# Fitting a nanobody to a 2Fe-2S ferredoxin-type protein

A tryptophan, set in a loop between a glycine and an arginine, is the landmark of this binding site. It belongs to the target, a 2Fe-2S ferredoxin-type domain-containing protein, and the binder facing it is a nanobody.

Target sequence: MKIVVADRDGVAHELDAVEGWRVMEIVRAHGVKLGAECGGSSVCGECRVRVAPEWQNKLHEPRDEELDRLDEHLAGDDERLSCQLIFSEELNGLTLSLPDAA

Starting nanobody: EVQLVESGGGLVQPGGSLRLSCAASGRISNINMMGWYRQAPGKGRELVAGISYRSGETGYADSVKGRFTISRDNAKNTLYLQMNSLRPEDTAVYYCAFLDLYYEGGHPYPVPYWGQGTLVTVSS

Predicted structure:
Amino acid sequence: MKIVVADRDGVAHELDAVEGWRVMEIVRAHGVKLGAECGGSSVCGECRVRVAPEWQNKLHEPRDEELDRLDEHLAGDDERLSCQLIFSEELNGLTLSLPDAA
Amino acid sequence: EVQLVESGGGLVQPGGSLRLSCAASGRISNINMMGWYRQAPGKGRELVAGISYRSGETGYADSVKGRFTISRDNAKNTLYLQMNSLRPEDTAVYYCAFLDLYYEGGHPYPVPYWGQGTLVTVSS
Repeated sequence: MKIVVADRDGVAHELDAVEGWRVMEIVRAHGVKLGAECGGSSVCGECRVRVAPEWQNKLHEPRDEELDRLDEHLAGDDERLSCQLIFSEELNGLTLSLPDAA
Repeated sequence: EVQLVESGGGLVQPGGSLRLSCAASGRISNINMMGWYRQAPGKGRELVAGISYRSGETGYADSVKGRFTISRDNAKNTLYLQMNSLRPEDTAVYYCAFLDLYYEGGHPYPVPYWGQGTLVTVSS
């Protein structure tokens, strides 16, 4: 099973994914740079990813704590914290991009 | 609550092998994933290998694929990492982790549990 992540240079990577892993872990296991704050120095509030439009309705609603972290970073409506996304077979082919650092 | 204790770390020469163990105790219902992570000096903690609790499907970081093997013994609640062809770049503190699920409003949310870590040093 796979997820697809476009890095900040716009290059798409097909990343091998395992059921039960958090999306943050899948992305980082393949060496794709995901926010320095999510590198283990702070809470996963810095692990933001942008979700492709066709996938947005397939994800569960964020909890209030996730919404607060997203608001603190002025995240768009299409962004989620990847540490809150658990990969499952229903998400095979999940398509993401990395938001700009600003 | 889950308690995790890692063992099996040590000093080994490049090209050598080690087998890490992680013993789990306490309540382990709703476990979704079990994994090994590592943290090298000055770097963030990274997933090395994981196993899906329900399916048993395994996955590996690209840097260890083909050299490391994750396995489990559900009867003993134990997770293993066989590390072969070790390189100096594999030097790190290795952590066992169990990813539990918390359900709210019918939706699962991740709750990670961590062990204390075991040091692996690969050096001549």

All structures and outcomes here come from computation, and none has been measured. Numbering runs sequentially along each chain, without an antibody scheme.

At the start, the binder's CDR1 and CDR2 loops meet the target stretch from Val18 to Trp21. Its framework lies against target Trp21, Glu25, Ala29 and His30, while CDR3 reaches target Arg22, His60, Glu61, Arg63, Gln84 and Ile86. Each mutant is made from the best design so far, the incumbent, and compared with it. Replacements are always in the binder.

## G50K/Y109V/P112R

Problem: Gly50 in CDR2 grazes target Trp21. In CDR3, Pro112 grazes target Arg22, while Tyr109 rests against target His60 and Arg63 and hydrogen-bonds to the Glu61 backbone. What follows from replacing all three?

Solution: The modelled interface deteriorates sharply, and no reliable pose emerges. Valine lacks tyrosine's reach and hydroxyl, and two new positive charges may sit badly near target Arg22, but these causes cannot be separated.

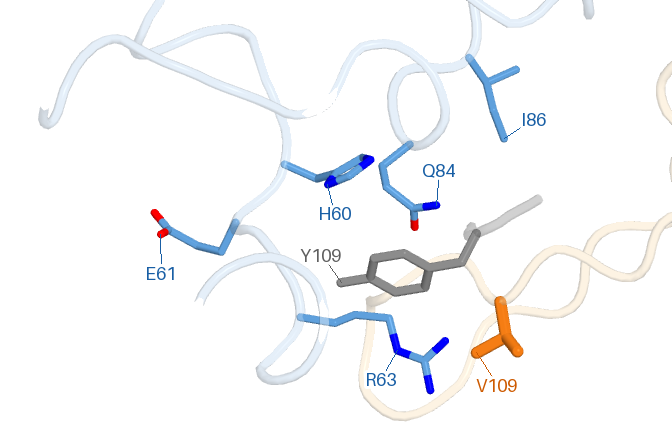
Y109V is laid onto the earlier pose near target His60, Glu61 and Arg63, with the old side chain gray, the new one orange and target residues blue. Each close-up shows one of several predicted models, with close polar atoms joined by dashes; only those that persist from model to model count as bonds in the text.

## S52V/R54F

Problem: In CDR2, Ser52 hydrogen-bonds to the backbone of target Glu19, and Arg54 has no lasting partner. How do hydrophobic side chains fare here?

Solution: The prediction hardly moves, so the incumbent stays. Val52 only brushes target Val18, Glu19 and Trp21, and Phe54 finds no partner. The serine's hydrogen bond seems dispensable in this setting.

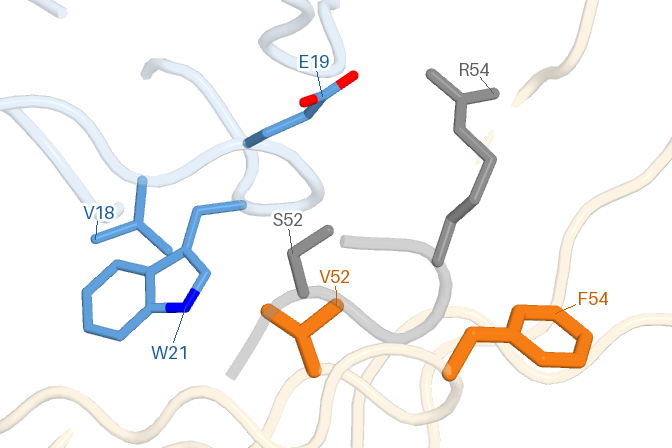
S52V/R54F appears with target Val18, Glu19 and Trp21.

## L99E/P112D

Problem: CDR3's Leu99 leans on target Arg22, which Pro112 skims. What happens when both become acidic?

Solution: The modelled interface holds level, and the pair is not kept. Both acids form salt bridges with target Arg22. However, binder Tyr37 loses its hydrogen bond to target Glu25, and packing against target Gly20 and Gln84 is lost, which may cancel the gain.

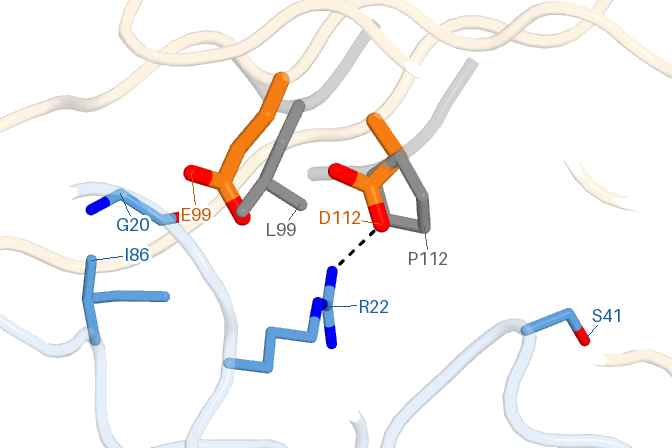
L99E/P112D is shown around target Arg22.

## E57Q/L99I

Problem: Glu57 in CDR2 lies against target Val18, and Leu99 against target Arg22. Do conservative replacements matter?

Solution: They are expected neither to help nor to hurt, leaving the incumbent in place. Gln57 keeps the packing, which suggests that it needs no charge, while Ile99 touches the arginine only lightly.

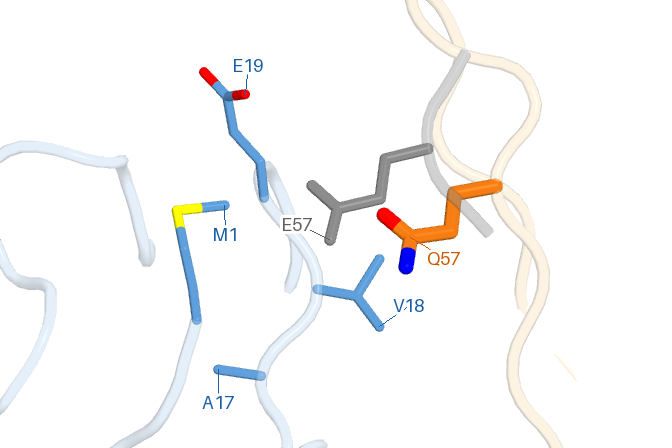
E57Q sits beside target Val18 and Glu19.

## R54D/H107S

Problem: Arg54 makes no consistent contact, and CDR3's His107 rests on target His60. What comes of reversing one charge and removing a ring?

Solution: Little changes in the model, and neither replacement is retained. Asp54 is unengaged and Ser107 just reaches target His60, so that ring contact probably contributes little.

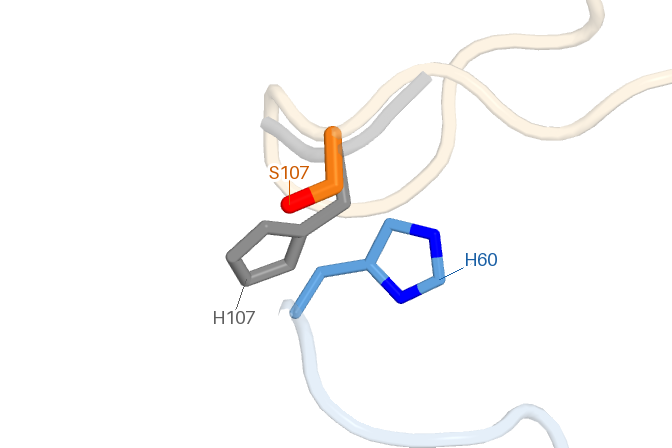
H107S is drawn with target His60.

## E104D/V111I

Problem: In CDR3, Glu104 forms a salt bridge with target Arg63, while Val111 has no regular contact. How do a shorter acid and a larger hydrophobe compare?

Solution: The modelled interface is about as good as before, and the incumbent remains. Neither new residue engages the target steadily, so the salt bridge appears to be worth little.

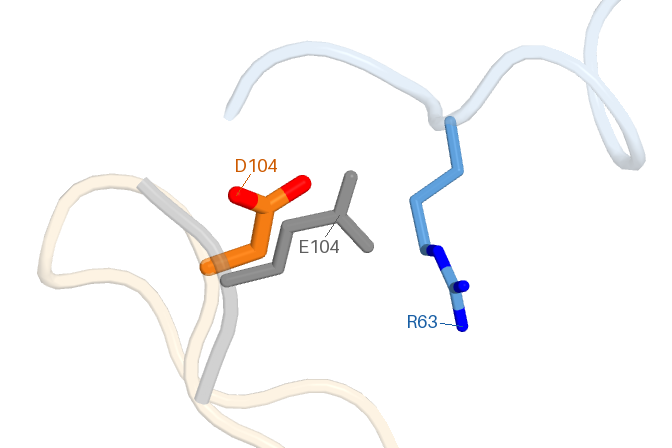
E104D is shown with target Arg63.

## L99T/P112D

Problem: Leu99 sits against target Arg22, with Pro112 at the edge of contact. What if threonine accompanies the aspartate?

Solution: This pair is expected to hurt badly and is discarded. The binder cannot be placed with confidence. Since Asp112 is tolerated alongside Glu99, the short threonine is the likelier cause in this background.

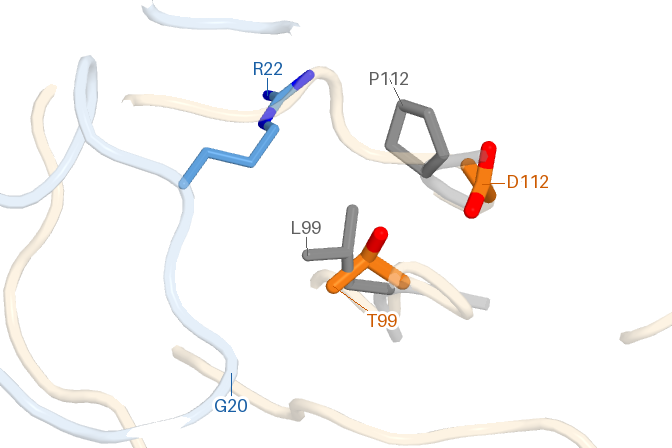
L99T/P112D is laid onto the earlier pose near target Gly20 and Arg22.

## P108Y/P110F

Problem: In CDR3, Pro108 brushes target His60 and Ile86, and Pro110 nestles among target Arg22, Gln84 and Ile86. What do aromatic rings do here?

Solution: The modelled interface deteriorates, so the prolines stay. The pose becomes uncertain, perhaps because the rings are too bulky or because the loop loses proline's backbone restraint.

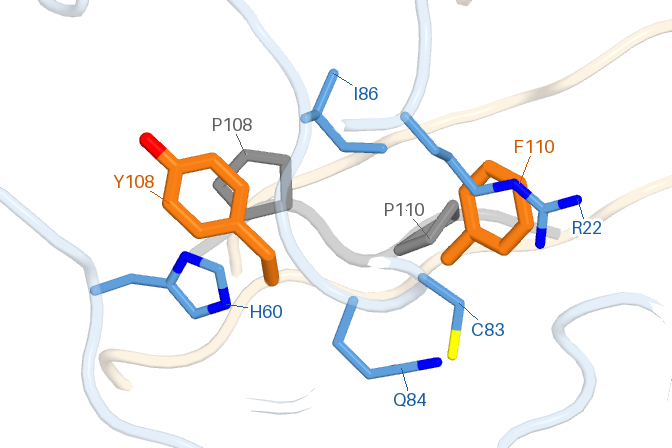
P108Y/P110F appears with target Arg22, His60, Gln84 and Ile86.

## T58V/L99I

Problem: Thr58 in CDR2 skims target Val18, and Leu99 contacts target Arg22. What is the effect of two branched hydrophobes?

Solution: No real difference is predicted, and the incumbent stands. Val58 grazes target Trp21 and Ile99 packs against target Arg22, as might be expected from replacements that preserve size.

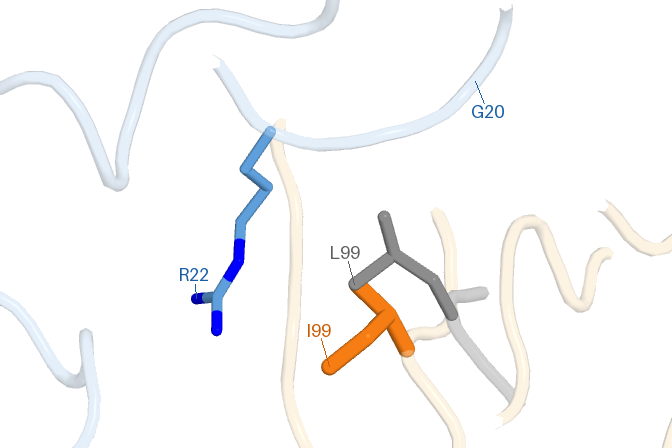
L99I is drawn near target Gly20 and Arg22.

## M33W/G50I/P110M

Problem: CDR1's Met33 lies on target Trp21, which Gly50 just reaches, and Pro110 meets target Arg22, Gln84 and Ile86. How does the site respond to added bulk?

Solution: The modelled interface deteriorates severely, and the mutant is dropped. No dependable pose is found. Crowding around the target tryptophan or at binder position 110 is plausible, though no single replacement can be blamed.

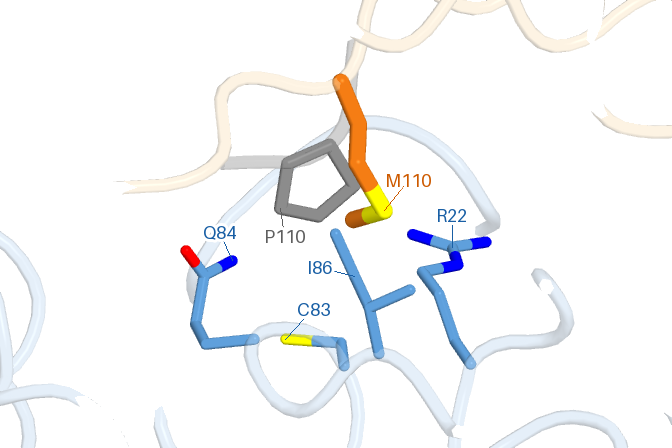
P110M is shown among target Arg22, Cys83, Gln84 and Ile86.

## N32T/T58P

Problem: Asn32 in CDR1 packs against target Gly20 and hydrogen-bonds to its backbone, while Thr58 grazes target Val18. What do threonine and proline change?

Solution: The modelled interface improves, and this mutant becomes the incumbent. Both positions keep their contacts, while binder Leu101 gains packing with target Ile86, and binder Trp114 with target Gly40. The more restricted residues may settle the binder's shape, but neither earns separate credit.

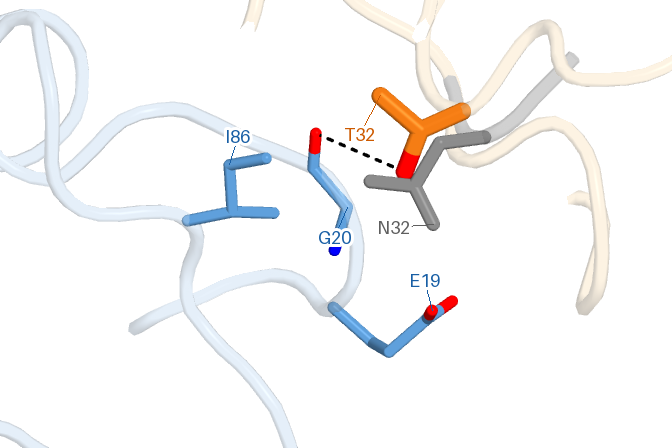
N32T appears beside target Glu19, Gly20 and Ile86.

## E104D/V111Y/P112D

Problem: Glu104 pairs with target Arg63, Val111 is unengaged, and Pro112 now rests on target Ser42. How does this CDR3 combination fare?

Solution: It is expected to help, and all three replacements are carried forward. Asp104 keeps the salt bridge, and Asp112 forms one with target Arg22, which Tyr111 brushes. Elsewhere, gains include a salt bridge from binder Arg54 to target Glu89, while binder Tyr37 and Trp114 lose contacts. Charge pairing at target Arg22 may contribute, although it brings no net gain in L99E/P112D.

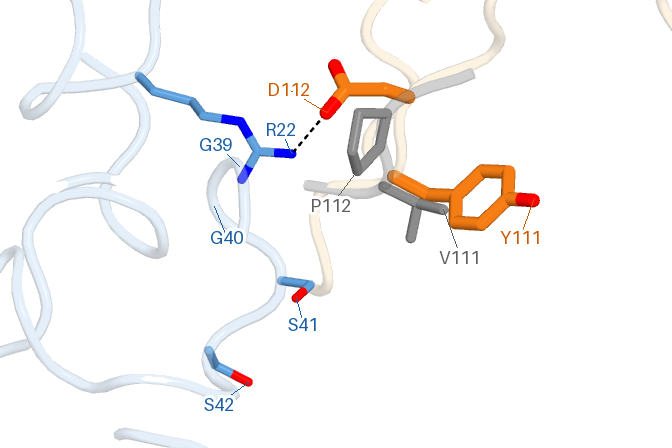
V111Y/P112D is drawn with target Arg22, Gly40 and Ser42.

## S52Y/L99H/D112Q

Problem: Ser52 bonds to the backbone of target Glu19, while Leu99 packs against target Arg22 and Asp112 pairs with its charge. What do two rings and an amide bring?

Solution: A steep deterioration of the modelled interface rules this mutant out. It has no trustworthy pose. Glutamine cannot make the salt bridge and the rings may crowd their neighbours, either of which could be responsible.

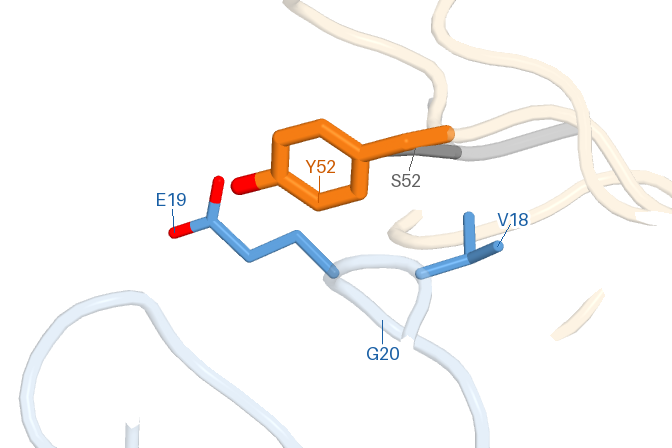
S52Y is shown near target Val18, Glu19 and Gly20.

## L99T/Y102M

Problem: Leu99 still lies against target Arg22, and CDR3's Tyr102 now lacks a steady partner. What happens with threonine and methionine?

Solution: The modelled interface improves, giving a new incumbent. Thr99 merely grazes target Ile86, Met102 is unengaged, and binder Asp104 loses its salt bridge to target Arg63, so the contacts do not explain the gain. Thr99 with Asp112 fares very badly in the starting background, which suggests that the surrounding sequence matters.

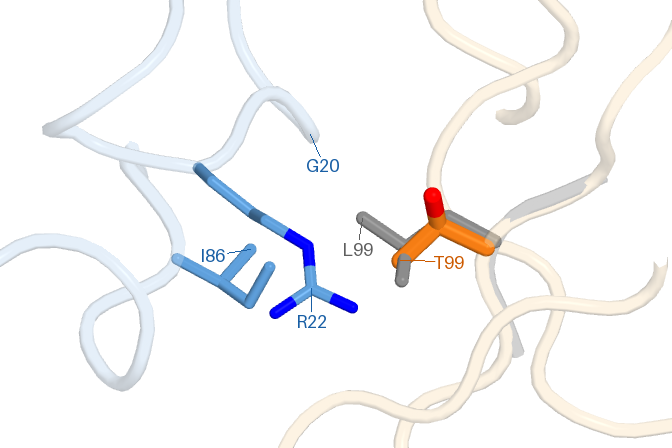
L99T appears with target Gly20, Arg22 and Ile86.

## G59D/L101Y/D104E

Problem: Gly59 in CDR2 brushes target Val18 and Trp21. In CDR3, Leu101 skims target Ile86, and Asp104 target Arg63. What does extending all three do?

Solution: The change is expected to hurt and is not adopted. Yet Asp59 packs against target Val18 and Trp21 and hydrogen-bonds to target His30, Tyr101 rests on target Ile86, and Glu104 restores the salt bridge. Stripping water from an acid beside hydrophobic residues may cost more than these contacts repay.

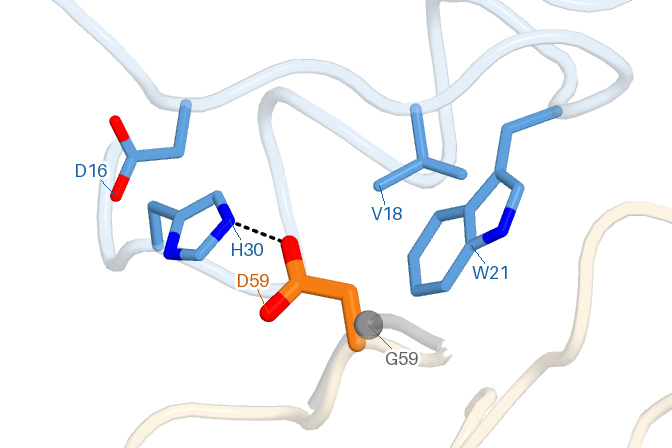
G59D is drawn with target Asp16, Val18, Trp21 and His30.

## P58A/T99A

Problem: Pro58 lightly touches target Val18, as Thr99 does target Ile86. What results from two alanines?

Solution: The modelled interface deteriorates greatly, so the incumbent stays. Ala58 keeps its light touch, Ala99 has no lasting contact, and binder Arg45 loses a backbone hydrogen bond to target Arg28, although binder Tyr37 regains target Glu25. Such modest changes suggest that the original residues act through loop shape.

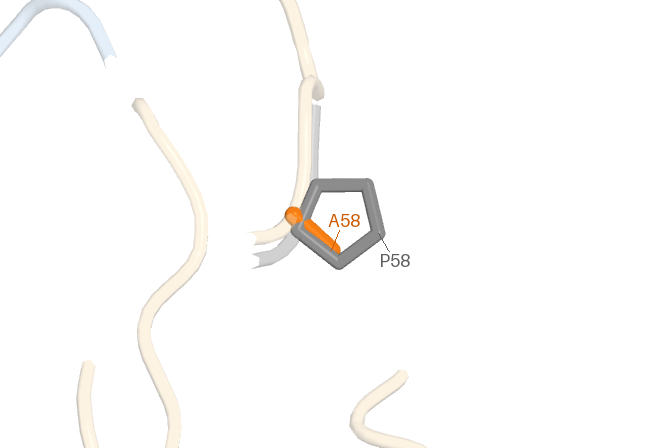
P58A is shown with no target residue near enough to draw.

## M33L/I51M/H107Y

Problem: Met33 lies on target Trp21, which CDR2's Ile51 skims, and His107 now meets target Glu61 and Arg63. How do broadly similar side chains perform?

Solution: Together they are expected to hurt, and none is kept. Leu33 packs against target Gly20 and Trp21, Tyr107 keeps histidine's partners, and Met51 makes no steady contact. Binder Thr32 and Ser52 lose their hydrogen bonds to the backbone of target Gly20 and Glu19, hinting at a shifted fit along that loop.

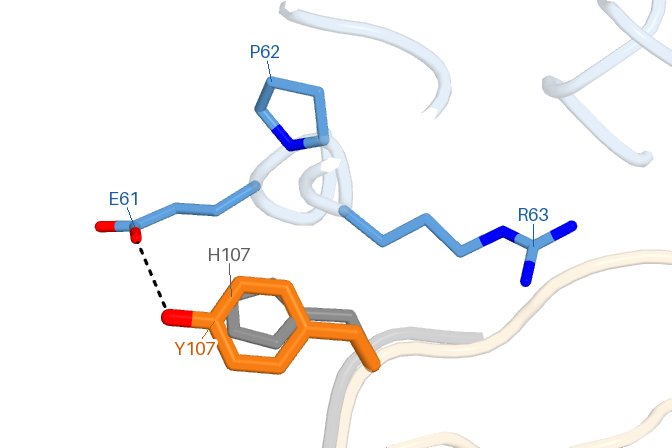
H107Y appears beside target Glu61, Pro62 and Arg63.

## N32T/T58P/L99T/Y102M/E104D/V111Y/P112D

The best design overall carries these replacements, and its confidently modelled interface improves greatly on the start.

Final nanobody: EVQLVESGGGLVQPGGSLRLSCAASGRISNITMMGWYRQAPGKGRELVAGISYRSGEPGYADSVKGRFTISRDNAKNTLYLQMNSLRPEDTAVYYCAFTDLMYDGGHPYPYDYWGQGTLVTVSS

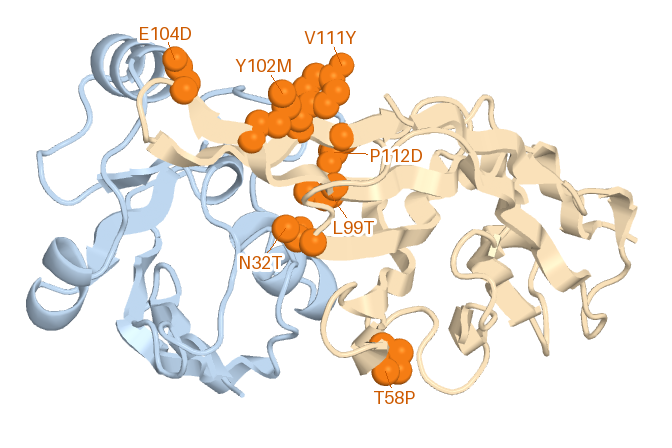
The whole final complex shows the target in pale blue and the binder in pale orange, with side chains that differ from the start as orange spheres.

## What this target wants

Around target Trp21, the predictions favor aliphatic packing from binder Met33 and Leu47, with small hydroxyl side chains, Thr32 and Ser52, bonding to the neighbouring target backbone. The binder's framework extends the interface through Arg45, Ala61 and Asp62 to target Arg28 and Ala29.

In CDR3, they favor compact Pro110 against target Arg22, Gln84 and Ile86, an acid at position 112 facing that arginine, and the rings of His107, Pro108 and Tyr109 along target His60 to Arg63. Binder Pro58 and Thr99 are favored together in the final background despite scant contact, whereas a salt bridge from position 104 appears optional.

The predictions disfavor combinations that add bulk at binder positions 50 and 110, bring positive charge toward target Arg22, remove its acidic partner, or press an acid against target Val18 and Trp21. Each of these lessons comes from grouped replacements, and extra contacts alone do not ensure a better modelled interface.